The starting design is a 113-residue nanobody against the ThiamineS protein from Methanosarcinales.

Target sequence, possibly a single domain: MDMNRKNDITVDVKIVPDDNSEQSVNIEKGATYEDLLKKLDINEESVIVLNDGNATPIDGVIESGKIQVLKITSGG

Starting design: EVQLVESGGGVVQPGGSLRLSCVASRITLSRNVNAWYRQTPGNQRDWLATITVDGVTVYADSVKGRFTVSRDNAKNTVYLQMNSLRPEDTALYYCRDLDDDYWGQGTLVTVSS

Computed backbone of the complex, before any changes:
């Protein structure tokens, strides 16, 4: 029996500047922001990840804080 | 209540410059991610520029090199410096707090001879 659900965390992610893009994602505790981007099917080369509004390296372990994914292309 | 108030719009000739201001009340802009948008009649609002909490700036291709977003934390104000203005920059310009989705009422920029 798989009892690893206690090791999962839920993170709220907003994709900016998109409207109405906030979503909750379940992901393994200890995952990186890169792992989060892969789960969301987002090309990591096209975004900057923000933790509490501050740019953060994608190879960092997800910490507590508000996560925003900032699109860096002008295409809408 | 939270308010974002844009100012600095007006009429300017092509090639001219304007500086827009967005003053906030009841929120601290320096703790949030802020952005500028513009809108022409009958169209959706277009994103122009974003400034992050740590001061990283990102621009839409259409304005890159001509527009600069900045923030004065002591004045709780975000700016948009617009240079080399073109007739297609004519629009209503809005600031936005991206963390809590507050919008200003807009300031009109008209680029015309």
């Amino acid at each position: 029996m798989d009892m690893n659900r206690k090791n999962d965390i839920t993170v709220d992610v907003k994709i900016v500047p998109d409207d109405n893009s906030e979503q909750s994602v379940n992901i393994e505790k200890g995952a990186t922001y890169e792992d989060l981007l892969k789960k969301l099917d987002i090309n990591e080369e096209s975004v900057i990840v923000l933790n509490d509004g501050n740019a953060t390296p994608i190879d960092g372990v997800i910490e507590s804080g508000k996560i925003q994914v900032l699109k860096i292309t002008s295409g809408g | 209540e939270v308010q974002l108030v844009e100012s600095g719009g007006g009429v300017v000739q092509p090639g001219g410059s304007l500086r827009l201001s967005c003053v906030a009340s009841r929120i601290t802009l320096s703790r949030n991610v802020n952005a500028w948008y513009r809108q022409t009649p009958g169209n959706q609002r277009d994103w122009l520029a974003t400034i992050t909490v740590d001061g990283v700036t990102v621009y839409a291709d259409s304005v890159k090199g001509r527009f600069t977003v900045s923030r004065d934390n002591a004045k709780n104000t975000v700016y948009l410096q617009m240079n080399s203005l073109r007739p297609e920059d004519t629009a209503l310009y809005y600031c936005r707090d991206l963390d809590d989705d507050y919008w200003g009422q807009g300031t009109l920029v008209t680029v015309s001879s």

All structures and outcomes here are computed, and none has been checked by experiment. Numbering is sequential along each chain rather than by an antibody scheme, and residues are the binder's unless marked as the target's.

In CDR2, Val53 forms a backbone-to-backbone hydrogen bond with target Gly53, Asp54 lies against target Asn54, and Thr50 and Val58 rest on target Leu70 and Ile48, respectively. Val33 of CDR1 meets target Leu50 and Gly53. In CDR3, Leu98 covers target Val16, and the backbones of Leu98 and Asp99 hydrogen-bond to target Lys14. Asp99 forms a salt bridge with target Lys66, as does Asp101 with target Lys14.

Each variant is built on and compared with the template, the best design so far.

## Variant 1

In the Val53Arg + Asp99Ile variant, the binder's predicted hold on the target is weaker. Arg53 keeps the backbone bond to target Gly53 and adds a hydrogen bond to the backbone of target Asp52. Uncharged Ile99, however, cannot form the salt bridge with target Lys66, a loss that may outweigh the gain. The starting design remains the template.

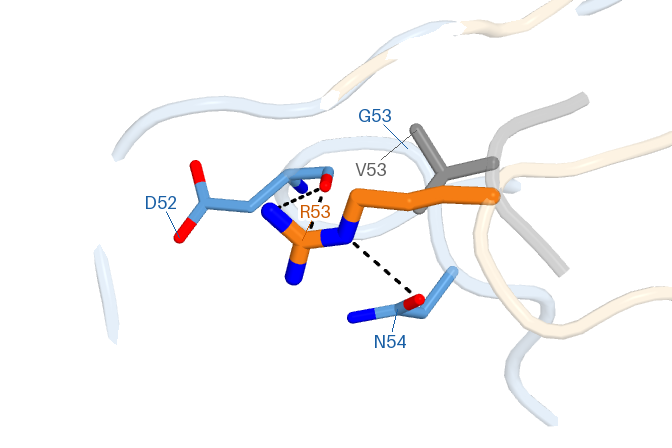
Val53Arg beside target Asp52, Gly53 and Asn54, with the old side chain gray, the new one orange and target residues blue. Each close-up shows one of several predicted models, with close polar atoms joined by dashes; the description keeps to bonds found in a majority of the models.

## Variant 2

If the binder undergoes Asp54Glu + Asp100Lys, its complex is expected to form far less readily. No reliable pose emerges, so contacts cannot explain the result. Glutamate may be too long beside target Asn54, or lysine may repel target Lys14, which Asp100 only grazes.

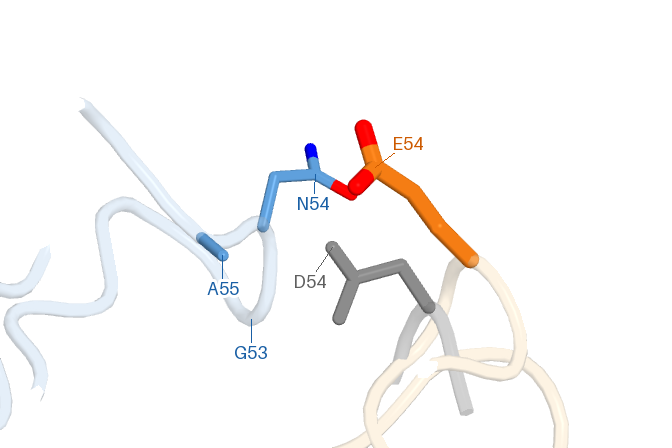
Asp54Glu beside target Gly53, Asn54 and Ala55.

## Variant 3

Thr28Asp + Val53Ile is classified by the prediction as affinity-enhancing. Position 28 has no stable contact before or after, and Ile53 meets target Gly53 just as valine does, so the contacts leave the gain unexplained. Both edits enter the template.

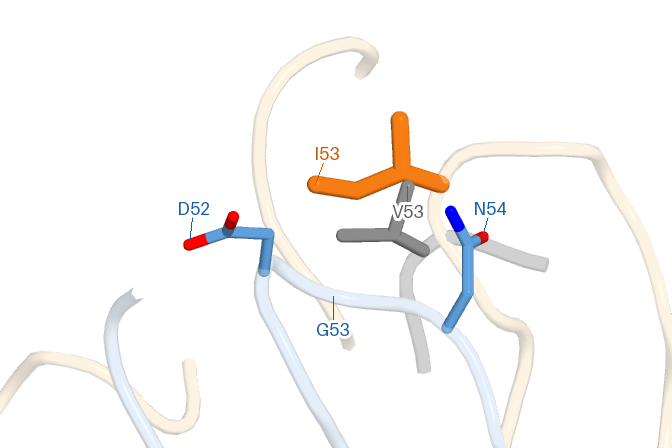
Val53Ile beside target Asp52, Gly53 and Asn54.

## Variant 4

Under Arg31Thr + Ile53Val + Val56Ile, computed affinity goes up. Position 31 remains without a stable contact, the restored Val53 touches target Asn54 as well as Gly53, and Ile56 now brushes target Ile48 and Ala55.

The binder also shifts. Tyr37 hydrogen-bonds to the backbone of target Pro17, Trp47 moves from target Ile48 onto that proline, and Thr52 takes over target Leu50 from Val33. This new seating may explain the gain, though no single edit can be credited. The variant becomes the template.

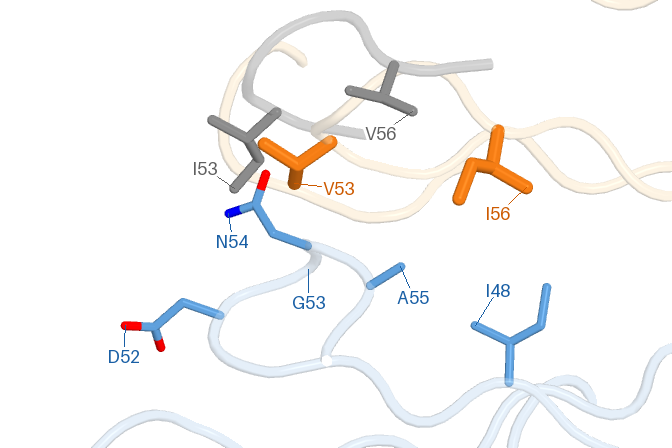
Ile53Val + Val56Ile with target Ile48 and the target loop from Asp52 to Ala55.

## Variant 5

The model says Val58Ala + Arg96Asn greatly weakens the interface. In the template, Val58 rests on target Leu70 and Ile72, while Arg96 hydrogen-bonds to the backbone of target Pro17 and forms a salt bridge with target Asp19. The shorter replacements lose these contacts, and the binder shifts, taking Trp47 off target Pro17. Either edit could be responsible.

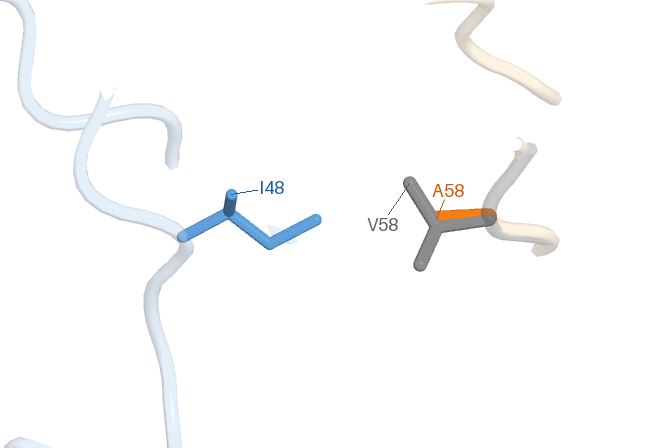
Val58Ala near target Ile48, with the old binder laid onto the new pose.

## Variant 6

According to the prediction, the Arg96Leu variant binds far worse than the template. Leucine cannot reproduce arginine's salt bridge or side-chain hydrogen bond, and only skims target Val16 and Pro17. The pose shifts, undoing the Tyr37 bond and Trp47 packing at target Pro17 and the Thr52 contact with target Leu50. This lone edit suggests that Arg96 holds the wider arrangement in place.

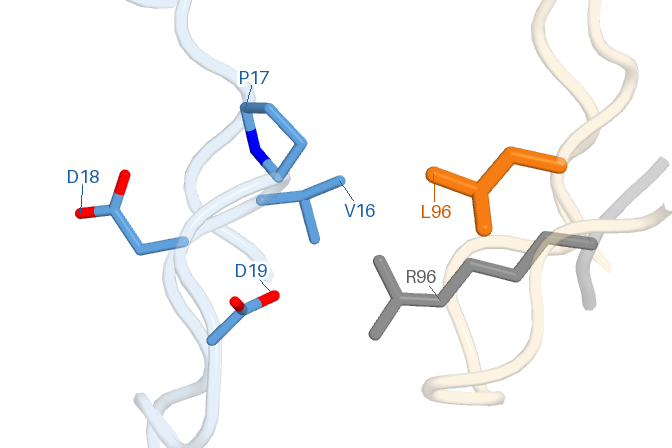
Arg96Leu beside target Val16, Pro17, Asp18 and Asp19.

## Variant 7

With Thr52Phe + Asp54Glu + Asp100Met, the binder's modelled hold is far weaker. Its placement is too uncertain to read contacts from. Thr52 sits against target Leu50 in the template, so a phenyl ring may crowd that spot, but the other edits could contribute.

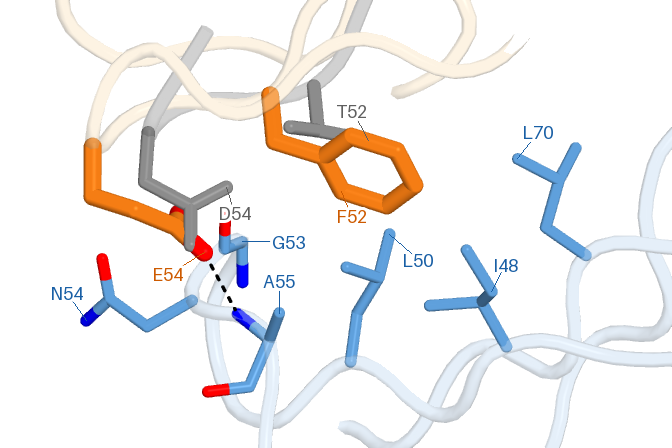
Thr52Phe + Asp54Glu near target Leu50, Asn54 and Ala55.

## Variant 8

If the binder takes Arg96Ser + Leu98Asn + Asp100Arg, the complex is predicted to form much less readily. Ser96 loses the bonds to target Pro17 and Asp19, while Asn98 keeps leucine's contacts and adds target Gln68. Arg100 picks up Arg96's former partners but brings positive charge near target Lys14, whose salt bridge with Asp101 disappears. In this combination, the relocated arginine appears to be a poor substitute.

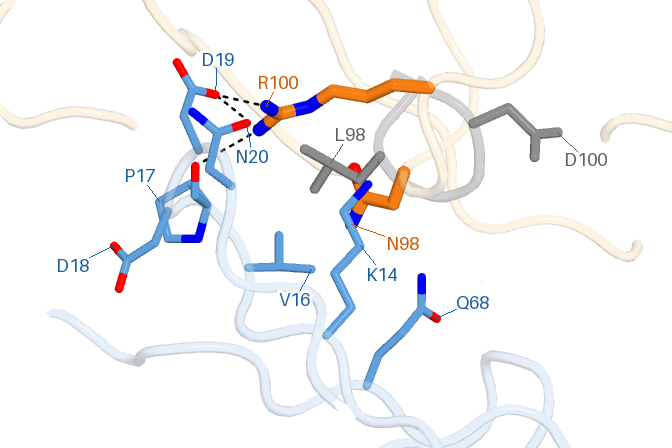
Leu98Asn + Asp100Arg near target Lys14, Val16, Pro17, Asp19 and Gln68.

## Variant 9

Under Asp54Gly + Leu98Phe, predicted affinity goes down. Gly54 gives up close packing against target Asn54 and the hydrogen bond to the backbone of target Ala55. Phe98 spreads beyond target Val16 to cover target Lys14 through Pro17. That broader contact either fails to offset the CDR2 loss or is itself a poor fit.

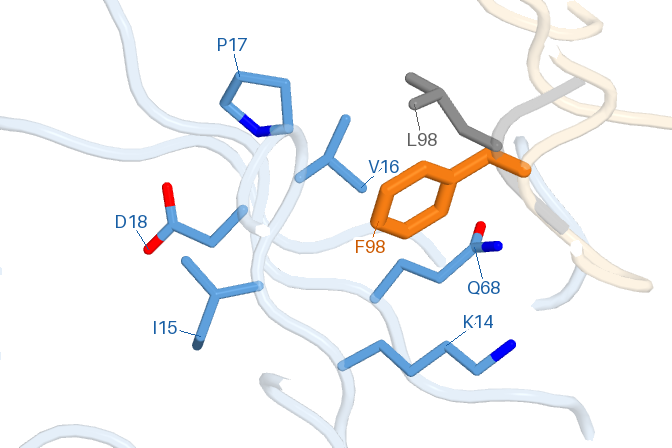
Leu98Phe along target Lys14, Ile15, Val16 and Pro17.

## Variant 10

In the model, Ile56Val + Arg96Gly + Asp99Asn weakens the interface severely. There is no dependable pose to inspect. The edits remove the charges that pair with target Asp19 and Lys66, and given Arg96Leu, losing the arginine is a likely contributor.

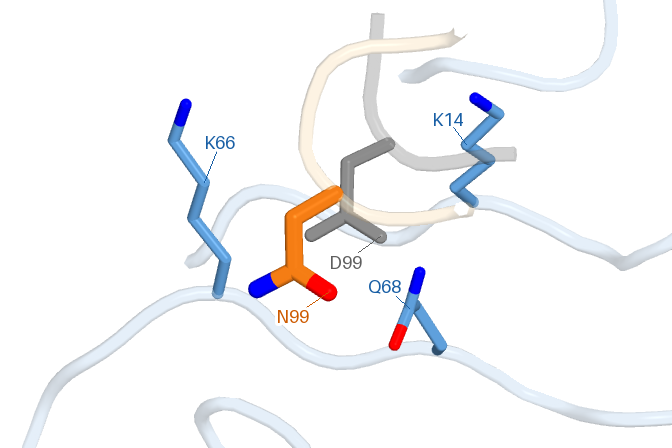
Asp99Asn near target Lys14, Lys66 and Gln68.

## Variant 11

The Thr50Val variant is predicted to bind better than the template. Valine replaces threonine's hydroxyl with a methyl group, keeping the contact with target Leu70 and adding target Pro17. A nonpolar side chain of similar size probably suits these hydrophobic neighbours better. The gain comes despite loss of the salt bridge between Asp101 and target Lys14, and Val50 joins the template.

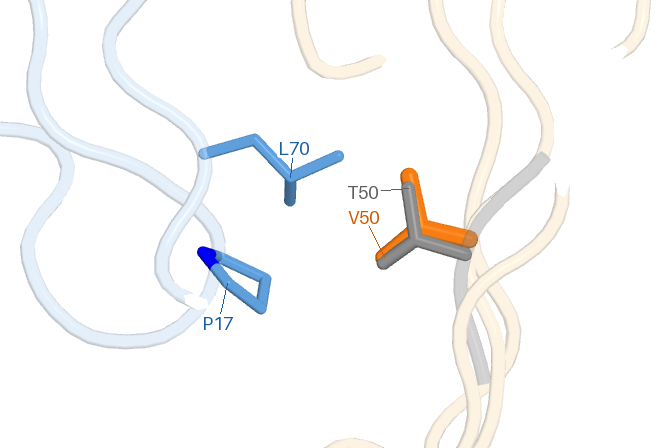
Thr50Val beside target Pro17 and Leu70.

## Variant 12

In the Asp54Asn + Asp99Asn variant, the computed hold on the target is weaker. Both amides preserve the aspartates' hydrogen bonds, and the Leu98 backbone gains one to target Gln68. Neutral Asn99 loses the salt bridge with target Lys66, which suggests that charge matters here, although position 54 is neutralized too.

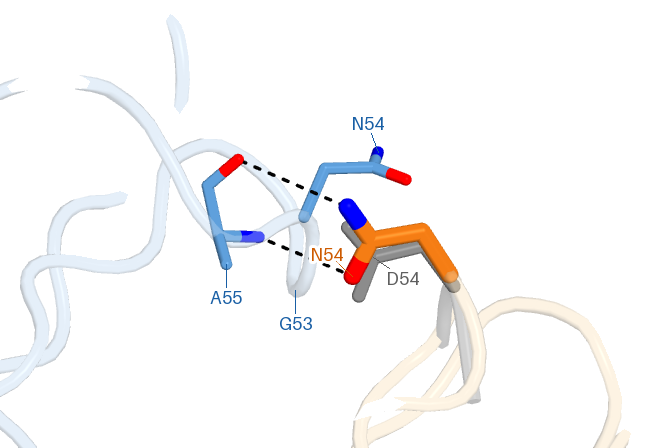
Asp54Asn beside target Gly53, Asn54 and Ala55.

## Variant 13

With Leu98Lys, the complex is expected to form far less readily. Lys98 retains the contacts with target Lys14 and Val16, and also reaches target Pro17 and the backbone of target Asp18. Meanwhile, Asp99 loses its salt bridge with target Lys66. That loss, or the cost of placing a charge against a nonpolar patch, may outweigh the added contacts.

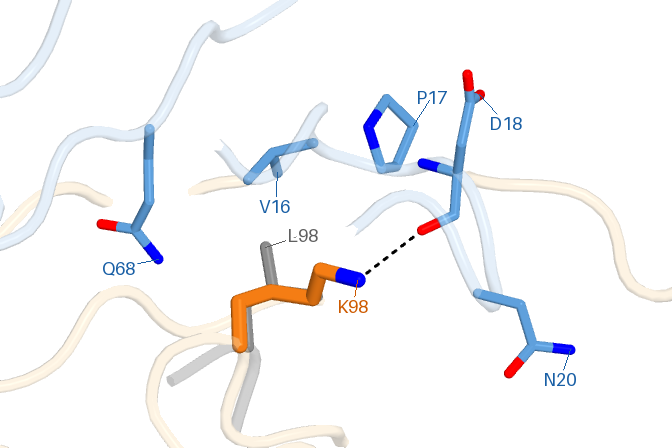
Leu98Lys near target Val16, Pro17 and Asp18.

## Variant 14

The prediction classes Val50Leu + Asp54Glu + Leu98Ile as strongly affinity-reducing. Leu50 keeps target Leu70 but loses target Pro17, and Val53 comes away from target Asn54. Glu54 and Ile98 retain their predecessors' partners. These modest changes do not fully explain so large a drop, though side-chain shape may matter.

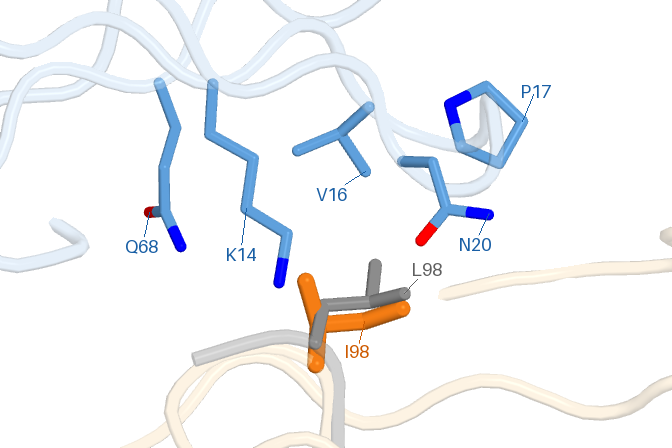
Leu98Ile near target Lys14, Val16 and Pro17.

## Variant 15

Under Thr52Tyr, modelled affinity falls sharply. The binder has no trustworthy pose, so the new contacts are unknown. As this is the only edit, a plausible reading is that the space threonine fills against target Leu50 cannot take an aromatic ring.

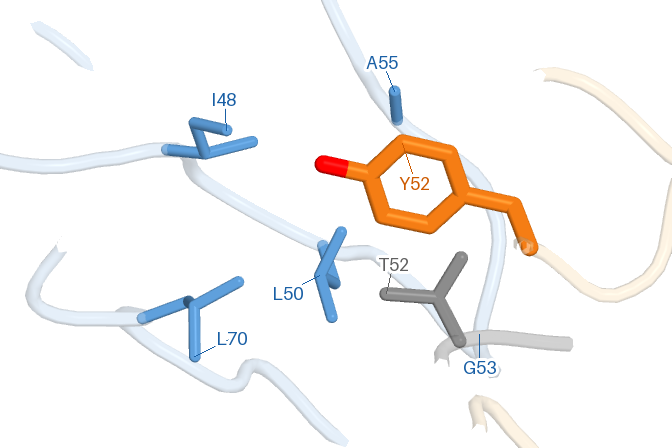
Thr52Tyr near target Ile48, Leu50 and Leu70.

## Variant 16

The model says Thr52Tyr + Asp54Ser greatly weakens the interface. The placement is again unresolved. Shortening the residue that lies against target Asn54 does not rescue Tyr52, consistent with crowding near target Leu50. Neither edit is kept.

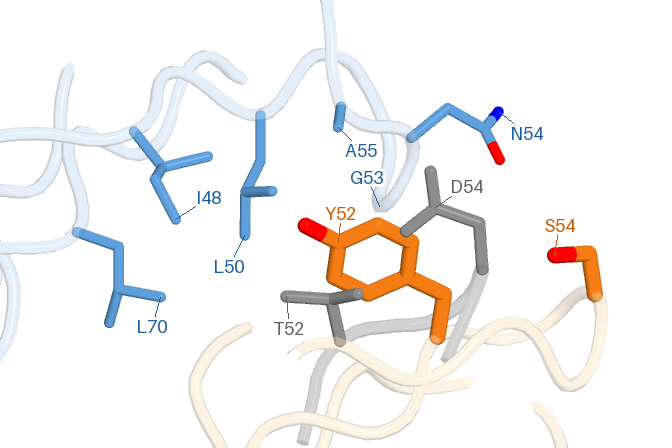
Thr52Tyr + Asp54Ser near target Leu50, Asn54 and Ala55.

## The resulting design

The best design overall is variant 11, which carries Thr28Asp + Arg31Thr + Thr50Val + Val56Ile. It is predicted to bind far better than the start, and its interface is modelled with confidence.

Final sequence: EVQLVESGGGVVQPGGSLRLSCVASRIDLSTNVNAWYRQTPGNQRDWLAVITVDGITVYADSVKGRFTVSRDNAKNTVYLQMNSLRPEDTALYYCRDLDDDYWGQGTLVTVSS

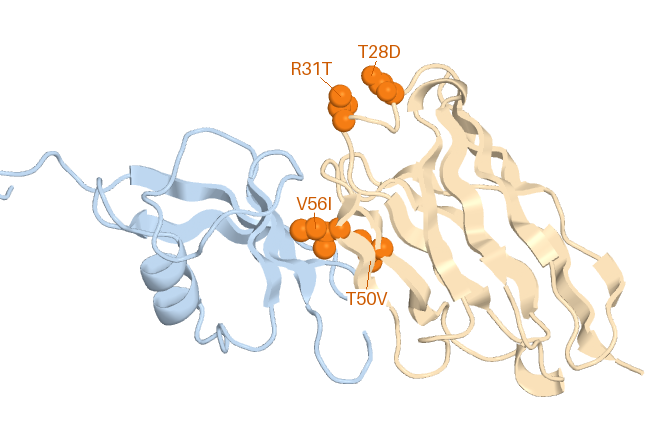
The whole final complex, with the target pale blue, the binder pale orange and side chains that differ from the start as orange spheres.

## What this target wants

The predictions favor compact side chains against the target's hydrophobic strands: Val50 on target Leu70 and nearby Pro17, Thr52 on target Leu50, and Val58 on target Leu70 and Ile72. Framework Tyr37 and Trp47 also engage target Pro17, while Val53 and Asp54 hold the target loop from Gly53 to Ala55. Of the retained edits, only Thr50Val is tested alone.

In CDR3, they favor arginine at 96, leucine at 98 over target Val16, and aspartate at 99 opposite target Lys66. Every variant replacing Arg96 fares far worse, although its partner is uncertain: it pairs with target Asp19 in an earlier template but lies against target Asn20 in the final model.

The clearest things to avoid are an aromatic ring at 52, loss of Arg96 and lysine at 98. Replacing Asp54 or Asp99 is also disfavored, though that evidence comes only from combined edits. Extra contacts alone do not ensure better predicted binding, especially when they cost a salt bridge that CDR3 makes through Asp99.